# Fitting a minibinder to an acidic face of a bacterial archease

A tyrosine stood out from one helix of the target, a bacterial archease domain-containing protein, with an acidic side chain about a turn away on either side.

The target sequence: MKKEFELLAHTADIKLRVYAQDRAELLRHALMGMFQSVRPQVPGCVVKEGRVLCSHLPISREVAVQSPDFEALLVDFLSEALYLSDVHNEAYFDATIHELDEKHVRATLRGAAITGFEVTEIKAVTYHDLVVRQELDGSWLAEIVFDI

The starting minibinder, 94 residues long: VDDEFEELERIERELLSFARLEDIVRRNLRQARNKREFLRYIREEEFLPFMREIFDLLERLGGAARRQVRRIIRRFRYRYFYRIEYLYDRIRRR

That tyrosine was Tyr83, and the binder met the surrounding surface mainly with its fourth helix. Every structure and binding outcome described here was predicted by computer, not measured. Swapped residues always belong to the binder, and their contact partners to the target.

## Mutant 1

This mutant had isoleucine in place of Phe18, lysine in place of Arg75 and threonine in place of Tyr82. Phe18 had rested near the target's Pro68, Arg75 had paired with Asp86, and Tyr82 had hydrogen-bonded to Asp147 while lying against Ala124, Thr126 and Tyr127.

Assuming the binder acquired these swaps, the complex was predicted to be far less stable. No reliable binding arrangement emerged, perhaps because two aromatic rings were lost together.

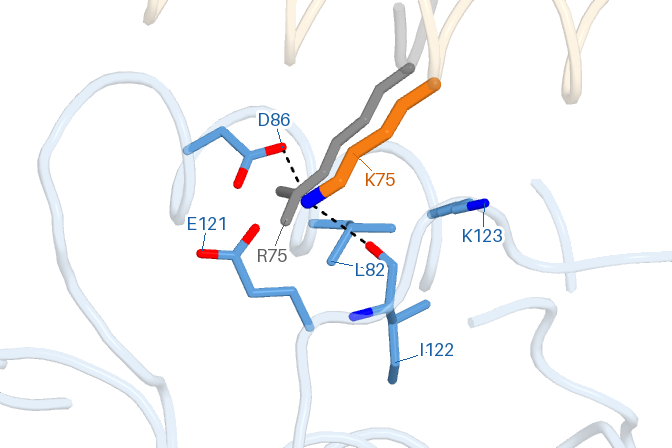
Lysine (orange) in place of the binder's Arg75 (gray), with target residues including Asp86 and Glu121 (blue). Dashes in these pictures mark polar contacts in a single prediction; the text goes by what most predictions agree on, which may be fewer bonds.

## Mutant 2

Arginine went in place of Gln68, valine in place of Ile72 and glutamate in place of Tyr78. Gln68 had bonded to the target backbone at Asp86 and Val87, Ile72 had touched both residues and Tyr83, and Tyr78 had covered Lys123 and Ala124.

In this variant, the binder's predicted hold was much weaker, and its placement uncertain. A smaller hydrophobic side chain and another acid may both have suited this acidic face poorly.

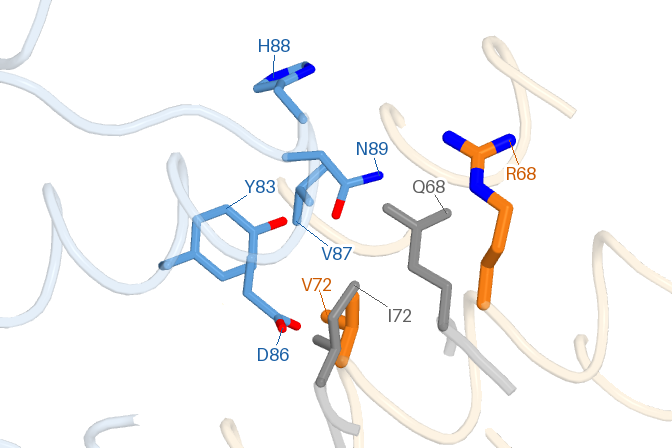
Valine in place of Ile72 and arginine in place of Gln68, near the target's Tyr83, Asp86 and Val87.

## Mutant 3

The swaps were leucine in place of Glu12, serine in place of Tyr82 and tryptophan in place of Arg83. Glu12 had touched the target's Tyr83, Tyr82 had bonded to Asp147, and Arg83 had paired with Asp76.

They likely made a far looser binder than the running best, with no dependable pose. Serine kept a hydroxyl but presumably lacked tyrosine's reach and packing surface.

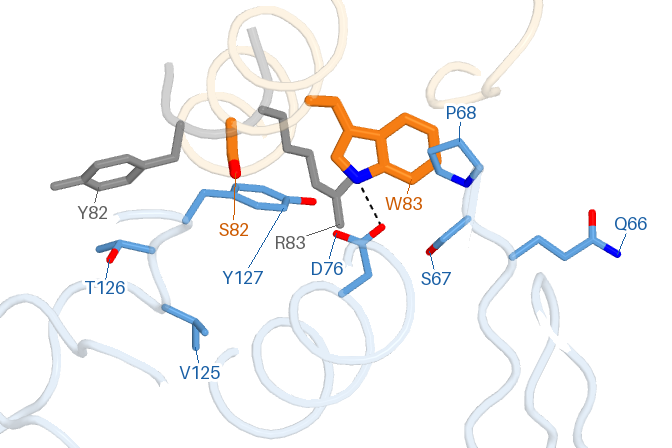
Serine in place of Tyr82 and tryptophan in place of Arg83, near the target's Asp76 and Tyr127.

## Mutant 4

Valine stood in place of both Phe18 and Arg79, and serine in place of Glu85. Phe18 had met the target's Pro68, Arg79 had touched Ser79 and formed a salt bridge with Glu80, and Glu85 had no regular partner.

Due to these swaps, the modelled interaction was severely undermined, leaving no trustworthy arrangement. Losing the Glu80 bridge was one plausible cause.

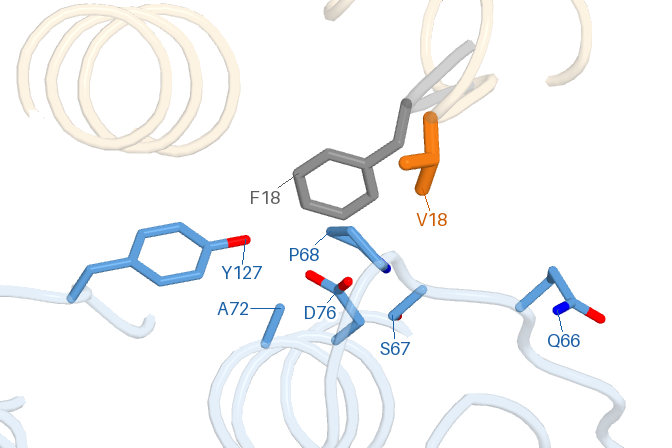
Valine in place of Phe18, overlaid on the earlier pose near the target's Pro68 and Asp76.

## Mutant 5

This mutant carried glutamine in place of Glu9, leucine in place of Phe18 and lysine in place of Arg79. Glu9 had grazed the target's Tyr83, while the others had met Pro68 and Glu80, respectively.

Under these swaps, predicted affinity moved sharply downward, and the binder found no settled position. Lysine preserved the charge, so arginine's reach and forked tip may have mattered, although the other swaps could share the blame.

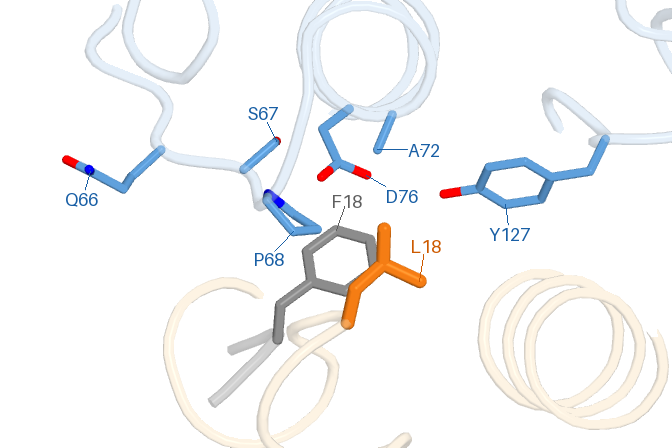
Leucine in place of Phe18, near the target's Ser67, Pro68 and Asp76.

## Mutant 6

Arginine went in place of Glu9, glutamate in place of Arg74 and leucine in place of Tyr86. Glu9 had brushed the target's Tyr83, Arg74 had lacked a steady partner, and Tyr86 had bonded to Asp69 and touched Ala72 and Tyr127.

With these swaps acquired, the complex was expected to be far more stable, and the mutant became the running best. In a shifted pose, Arg9 paired with the target's Glu80 and lay against Tyr83, Leu86 met Pro68, and Glu74 skimmed Lys123 and Ala124. The binder's Arg71 gained a bridge to Glu121. Turning an acid into a base near Glu80 probably helped, though it was not tested alone.

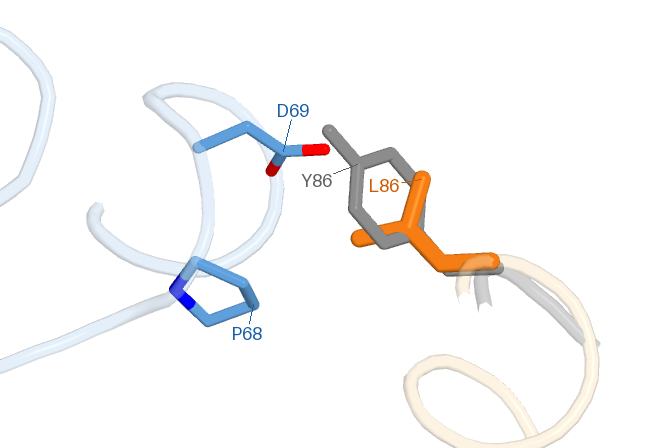
Leucine in place of Tyr86, with the old binder overlaid on the new pose, near the target's Pro68 and Asp69.

## Mutant 7

The swaps were glutamine in place of Phe18, which had rested on the target's Pro68, and lysine in place of Gln68, which had rested on Asp86.

In this variant, the computed hold was stronger, and both swaps were carried forward. Gln18 made no lasting contact, but Lys68 hydrogen-bonded to the target's Asn89 and the backbone of Asp86. Those bonds may have outweighed the lost ring.

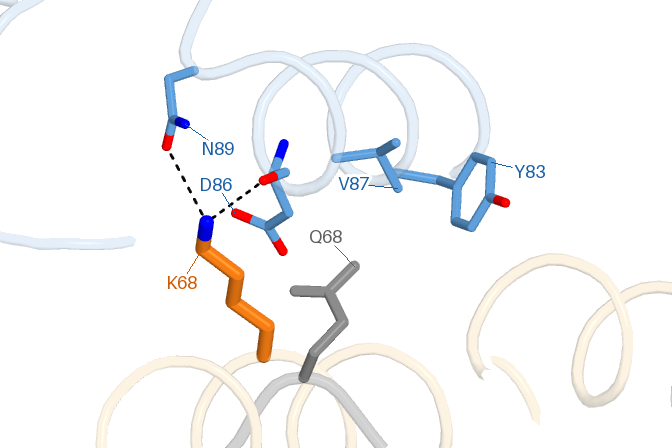
Lysine in place of Gln68, near the target's Asp86, Val87 and Asn89.

## Mutant 8

Arginine stood in place of both Glu74 and Tyr78, and lysine in place of Arg75. Glu74 had sat near the target's like-charged Asp147, and Tyr78 had covered Ala124, Thr126 and Tyr127. Arg75 had engaged Asp86 and the backbone of Ile122 and Lys123.

These swaps likely made the binder much looser than the running best, and no credible pose remained. The added positive charge seemingly could not repay the disturbed packing and backbone bonds.

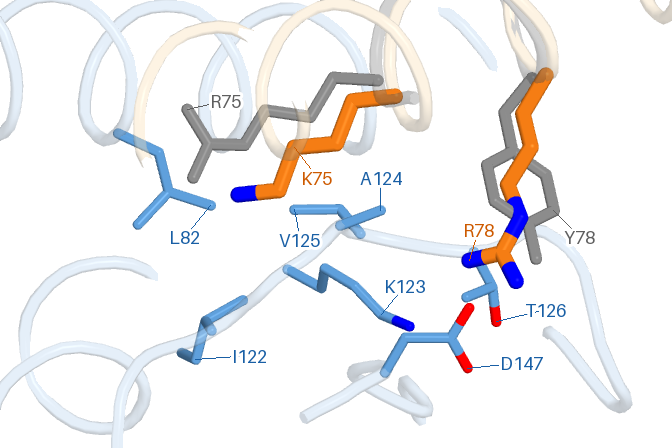
Lysine in place of Arg75 and arginine in place of Tyr78, overlaid on the earlier pose near the target's Lys123 and Asp147.

## Mutant 9

Lysine went in place of both Arg75 and Tyr78, and tyrosine in place of Leu86. The old residues had met the target's Asp86, the Ala124 region and Pro68, respectively.

Due to these swaps, the predicted interaction was reinforced, giving a new running best. The pose shifted: Lys75 bridged the target's Asp86 and Glu121, Lys78 paired with Asp147, and the restored Tyr86 bonded to Asp69. Better charge pairing was the probable gain. Since Lys75 had also appeared in two poor mutants, its value seemed to depend on its company.

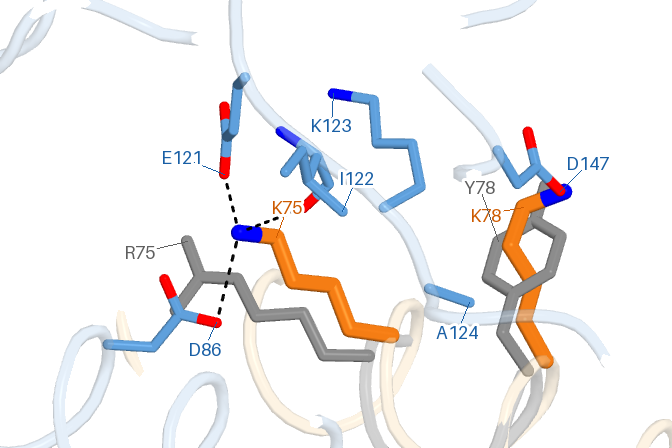
Lysines in place of Arg75 and Tyr78, with the old binder overlaid on the new pose, near the target's Asp86, Glu121 and Asp147.

## Mutant 10

This mutant had lysine in place of Glu12, methionine in place of Tyr86 and leucine in place of Arg90. Glu12 had hydrogen-bonded to the target's Tyr83, and the other two had both engaged Asp69.

Under these swaps, modelled affinity fell steeply, and the binder could not be placed reliably. Two nonpolar side chains probably left Asp69 without polar partners.

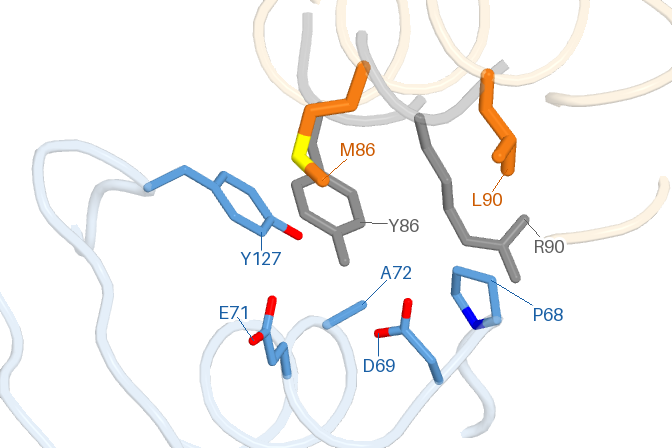
Methionine in place of Tyr86 and leucine in place of Arg90, near the target's Pro68 and Asp69.

## Mutant 11

Proline went in place of Lys68, serine in place of Arg79 and arginine in place of Tyr86. Their target partners had included Val87, Glu80 and Asp69, respectively.

Assuming the binder took all three, the complex was predicted to be much less stable. No clear pose survived. Proline may have distorted the helix, and serine could not replace the Glu80 salt bridge.

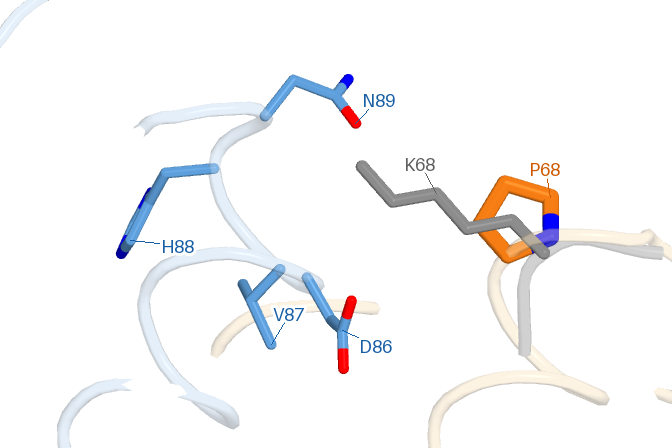
Proline in place of Lys68, overlaid on the earlier pose near the target's Asp86 and Val87.

## Mutant 12

The swaps were valine in place of Leu8, methionine in place of Glu12 and asparagine in place of Gln18. Leu8 had no consistent partner, Glu12 had bonded to the target's Tyr83, and Gln18 had come to touch Pro68.

In this variant, the predicted hold was essentially unchanged, and the running best stayed. Met12 still lay on Tyr83 and Asn18 on Pro68, suggesting that Glu12's hydrogen bond was dispensable.

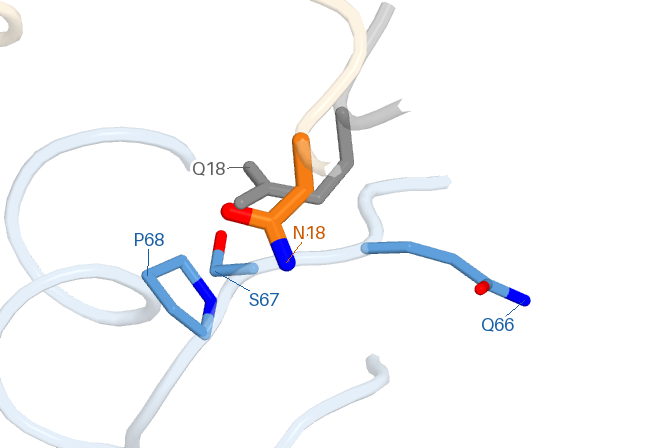
Asparagine in place of Gln18, near the target's Ser67 and Pro68.

## Mutant 13

Glutamine stood in place of Lys68, isoleucine in place of Arg79 and phenylalanine in place of Leu87. The old residues had contacted the target's Val87, Glu80 and Pro68, respectively.

The swaps likely made a far looser binder than the running best, with no convincing placement. Earlier designs had accommodated Gln68, so suspicion fell more on the lost Glu80 bridge or the bulkier Phe87.

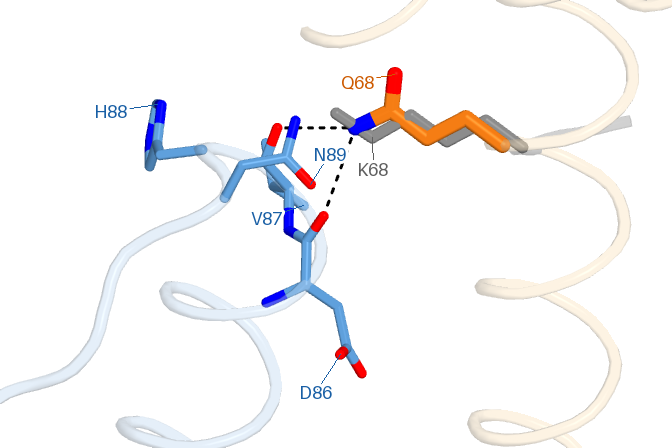
Glutamine in place of Lys68, near the target's Val87 and Asn89.

## Mutant 14

Lysine went in place of both Phe5 and Arg9, and threonine in place of Lys75. Phe5 had no steady contact, Arg9 had met the target's Glu80 and Tyr83, and Lys75 had bridged Asp86 and Glu121.

Due to these swaps, the computed interaction was badly undermined. Lys9 kept arginine's partners and Lys5 grazed Tyr83 and Val87, but Thr75 managed only a bond to the backbone of Lys123. Leaving the two acids facing a short, neutral side chain was the likeliest cost.

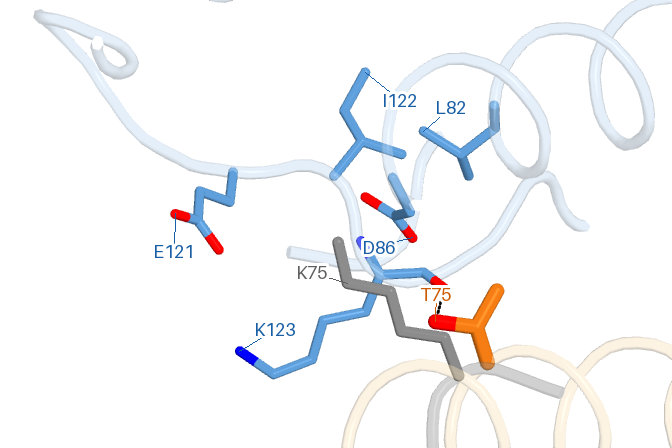
Threonine in place of Lys75, near the target's Asp86, Glu121 and Lys123.

## Mutant 15

This mutant carried phenylalanine in place of Leu8, asparagine in place of Gln18 and glutamate in place of Lys68. Leu8 had lacked a partner, Gln18 had touched the target's Pro68, and Lys68 had bonded to the backbone of Val87.

Under these swaps, expected affinity moved far downward. Phe8 reached the target's Tyr83 and Asn18 kept Pro68, but Glu68 hardly met Asp86 or Val87. A carboxylate cannot donate a hydrogen bond, and Asp86 probably repelled it.

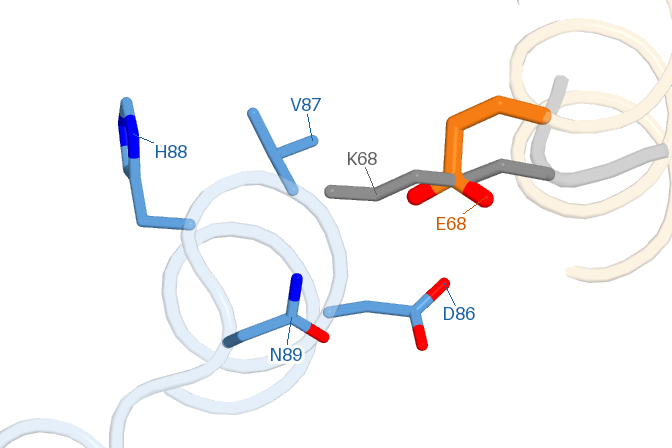
Glutamate in place of Lys68, near the target's Asp86 and Val87.

## Mutant 16

The swaps were valine in place of Glu12, leucine in place of Arg71 and glutamate in place of Arg79. Glu12 had met the target's Tyr83, Arg71 had bridged Asp86 and Glu121, and Arg79 had paired with Glu80.

Once the binder acquired them, the modelled complex was far less stable, with no definite pose. Removing salt bridges and setting an acid opposite Glu80 presumably both hurt.

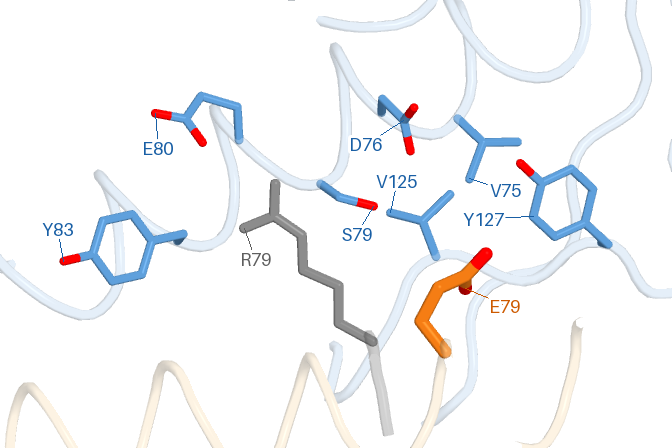
Glutamate in place of Arg79, near the target's Asp76, Ser79 and Glu80.

## Mutant 17

Leucine went in place of Tyr41, isoleucine in place of Glu46 and threonine in place of Arg83. The first two, on the third helix, had no regular target contact; Arg83 had paired with Asp76 and touched Tyr127.

In this variant, the predicted hold was stronger, and it became the running best. Leu41 and Ile46 stayed out of the interface, and Thr83 only brushed Tyr127. The binder's Phe5, Ile72 and Phe76 gained packing against Val87, Asp86 and Tyr83, respectively. The swapped residues' own contacts did not explain the gain.

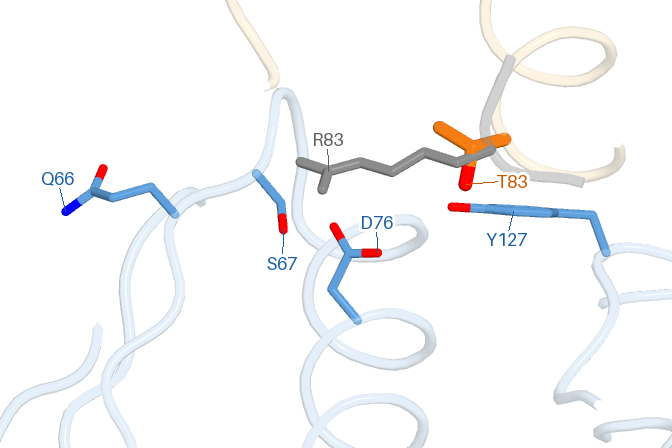
Threonine in place of Arg83, near the target's Asp76 and Tyr127.

## Mutant 18

Alanine stood in place of Val25, leucine in place of Phe55 and lysine in place of Arg71. Only Arg71 had steadily engaged the target, at Glu121.

These swaps likely made the binder looser than the running best. Lys71 kept the salt bridge, so the contacts offered no explanation; the two smaller hydrophobic residues may have loosened the binder's own packing.

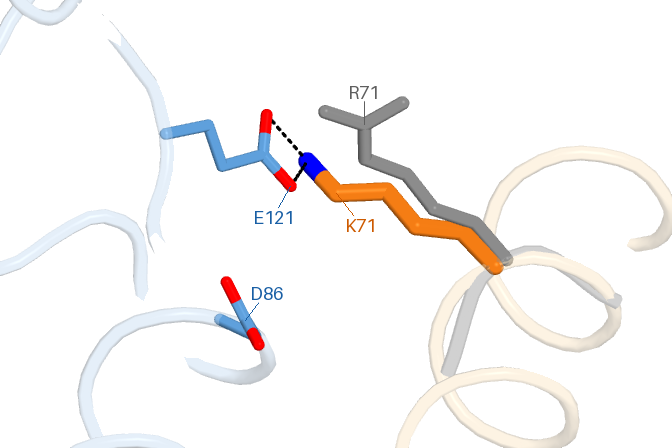
Lysine in place of Arg71, near the target's Asp86 and Glu121.

## What the target asked of a binder

Mutant 17 was the best design overall, predicted to bind far better than the start. It had accumulated Arg9, Gln18, Leu41, Ile46, Lys68, Glu74, Lys75, Lys78 and Thr83.

Its sequence: VDDEFEELRRIERELLSQARLEDIVRRNLRQARNKREFLRLIREEIFLPFMREIFDLLERLGGAARRKVRRIIEKFRKRYFYTIEYLYDRIRRR

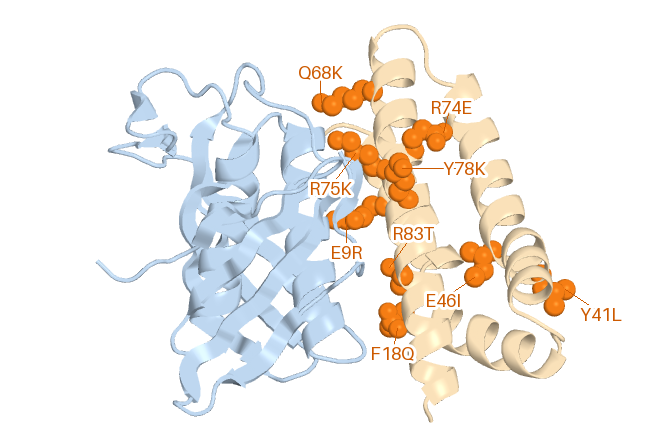
The final complex, with the target pale blue, the binder pale orange and side chains changed from the start as orange spheres.

The predictions favored long, basic binder side chains set opposite the target's acids: Arg9 and Arg79 at Glu80, Arg71 at Glu121, Lys75 between Asp86 and Glu121, Lys78 at Asp147, and Arg90 at Asp69. Lys68 supplied hydrogen bonds to the target backbone. The binder's Tyr82 and Tyr86 combined packing with bonds to Asp147 and Asp69, although leucine also served at position 86 in one pose. Its hydrophobic Phe5, Ile72 and Phe76 covered the target's Tyr83 and Val87.

The predictions disfavored acids at binder positions 68, 78 and 79, a short neutral residue at 75, proline in the contact helix, and nonpolar residues at 86 and 90 together. Every mutant that replaced Arg79 or Tyr82 fared far worse, whereas Phe18 and Arg83 could be given up. Because no swap was tested alone, each of these preferences remained an inference.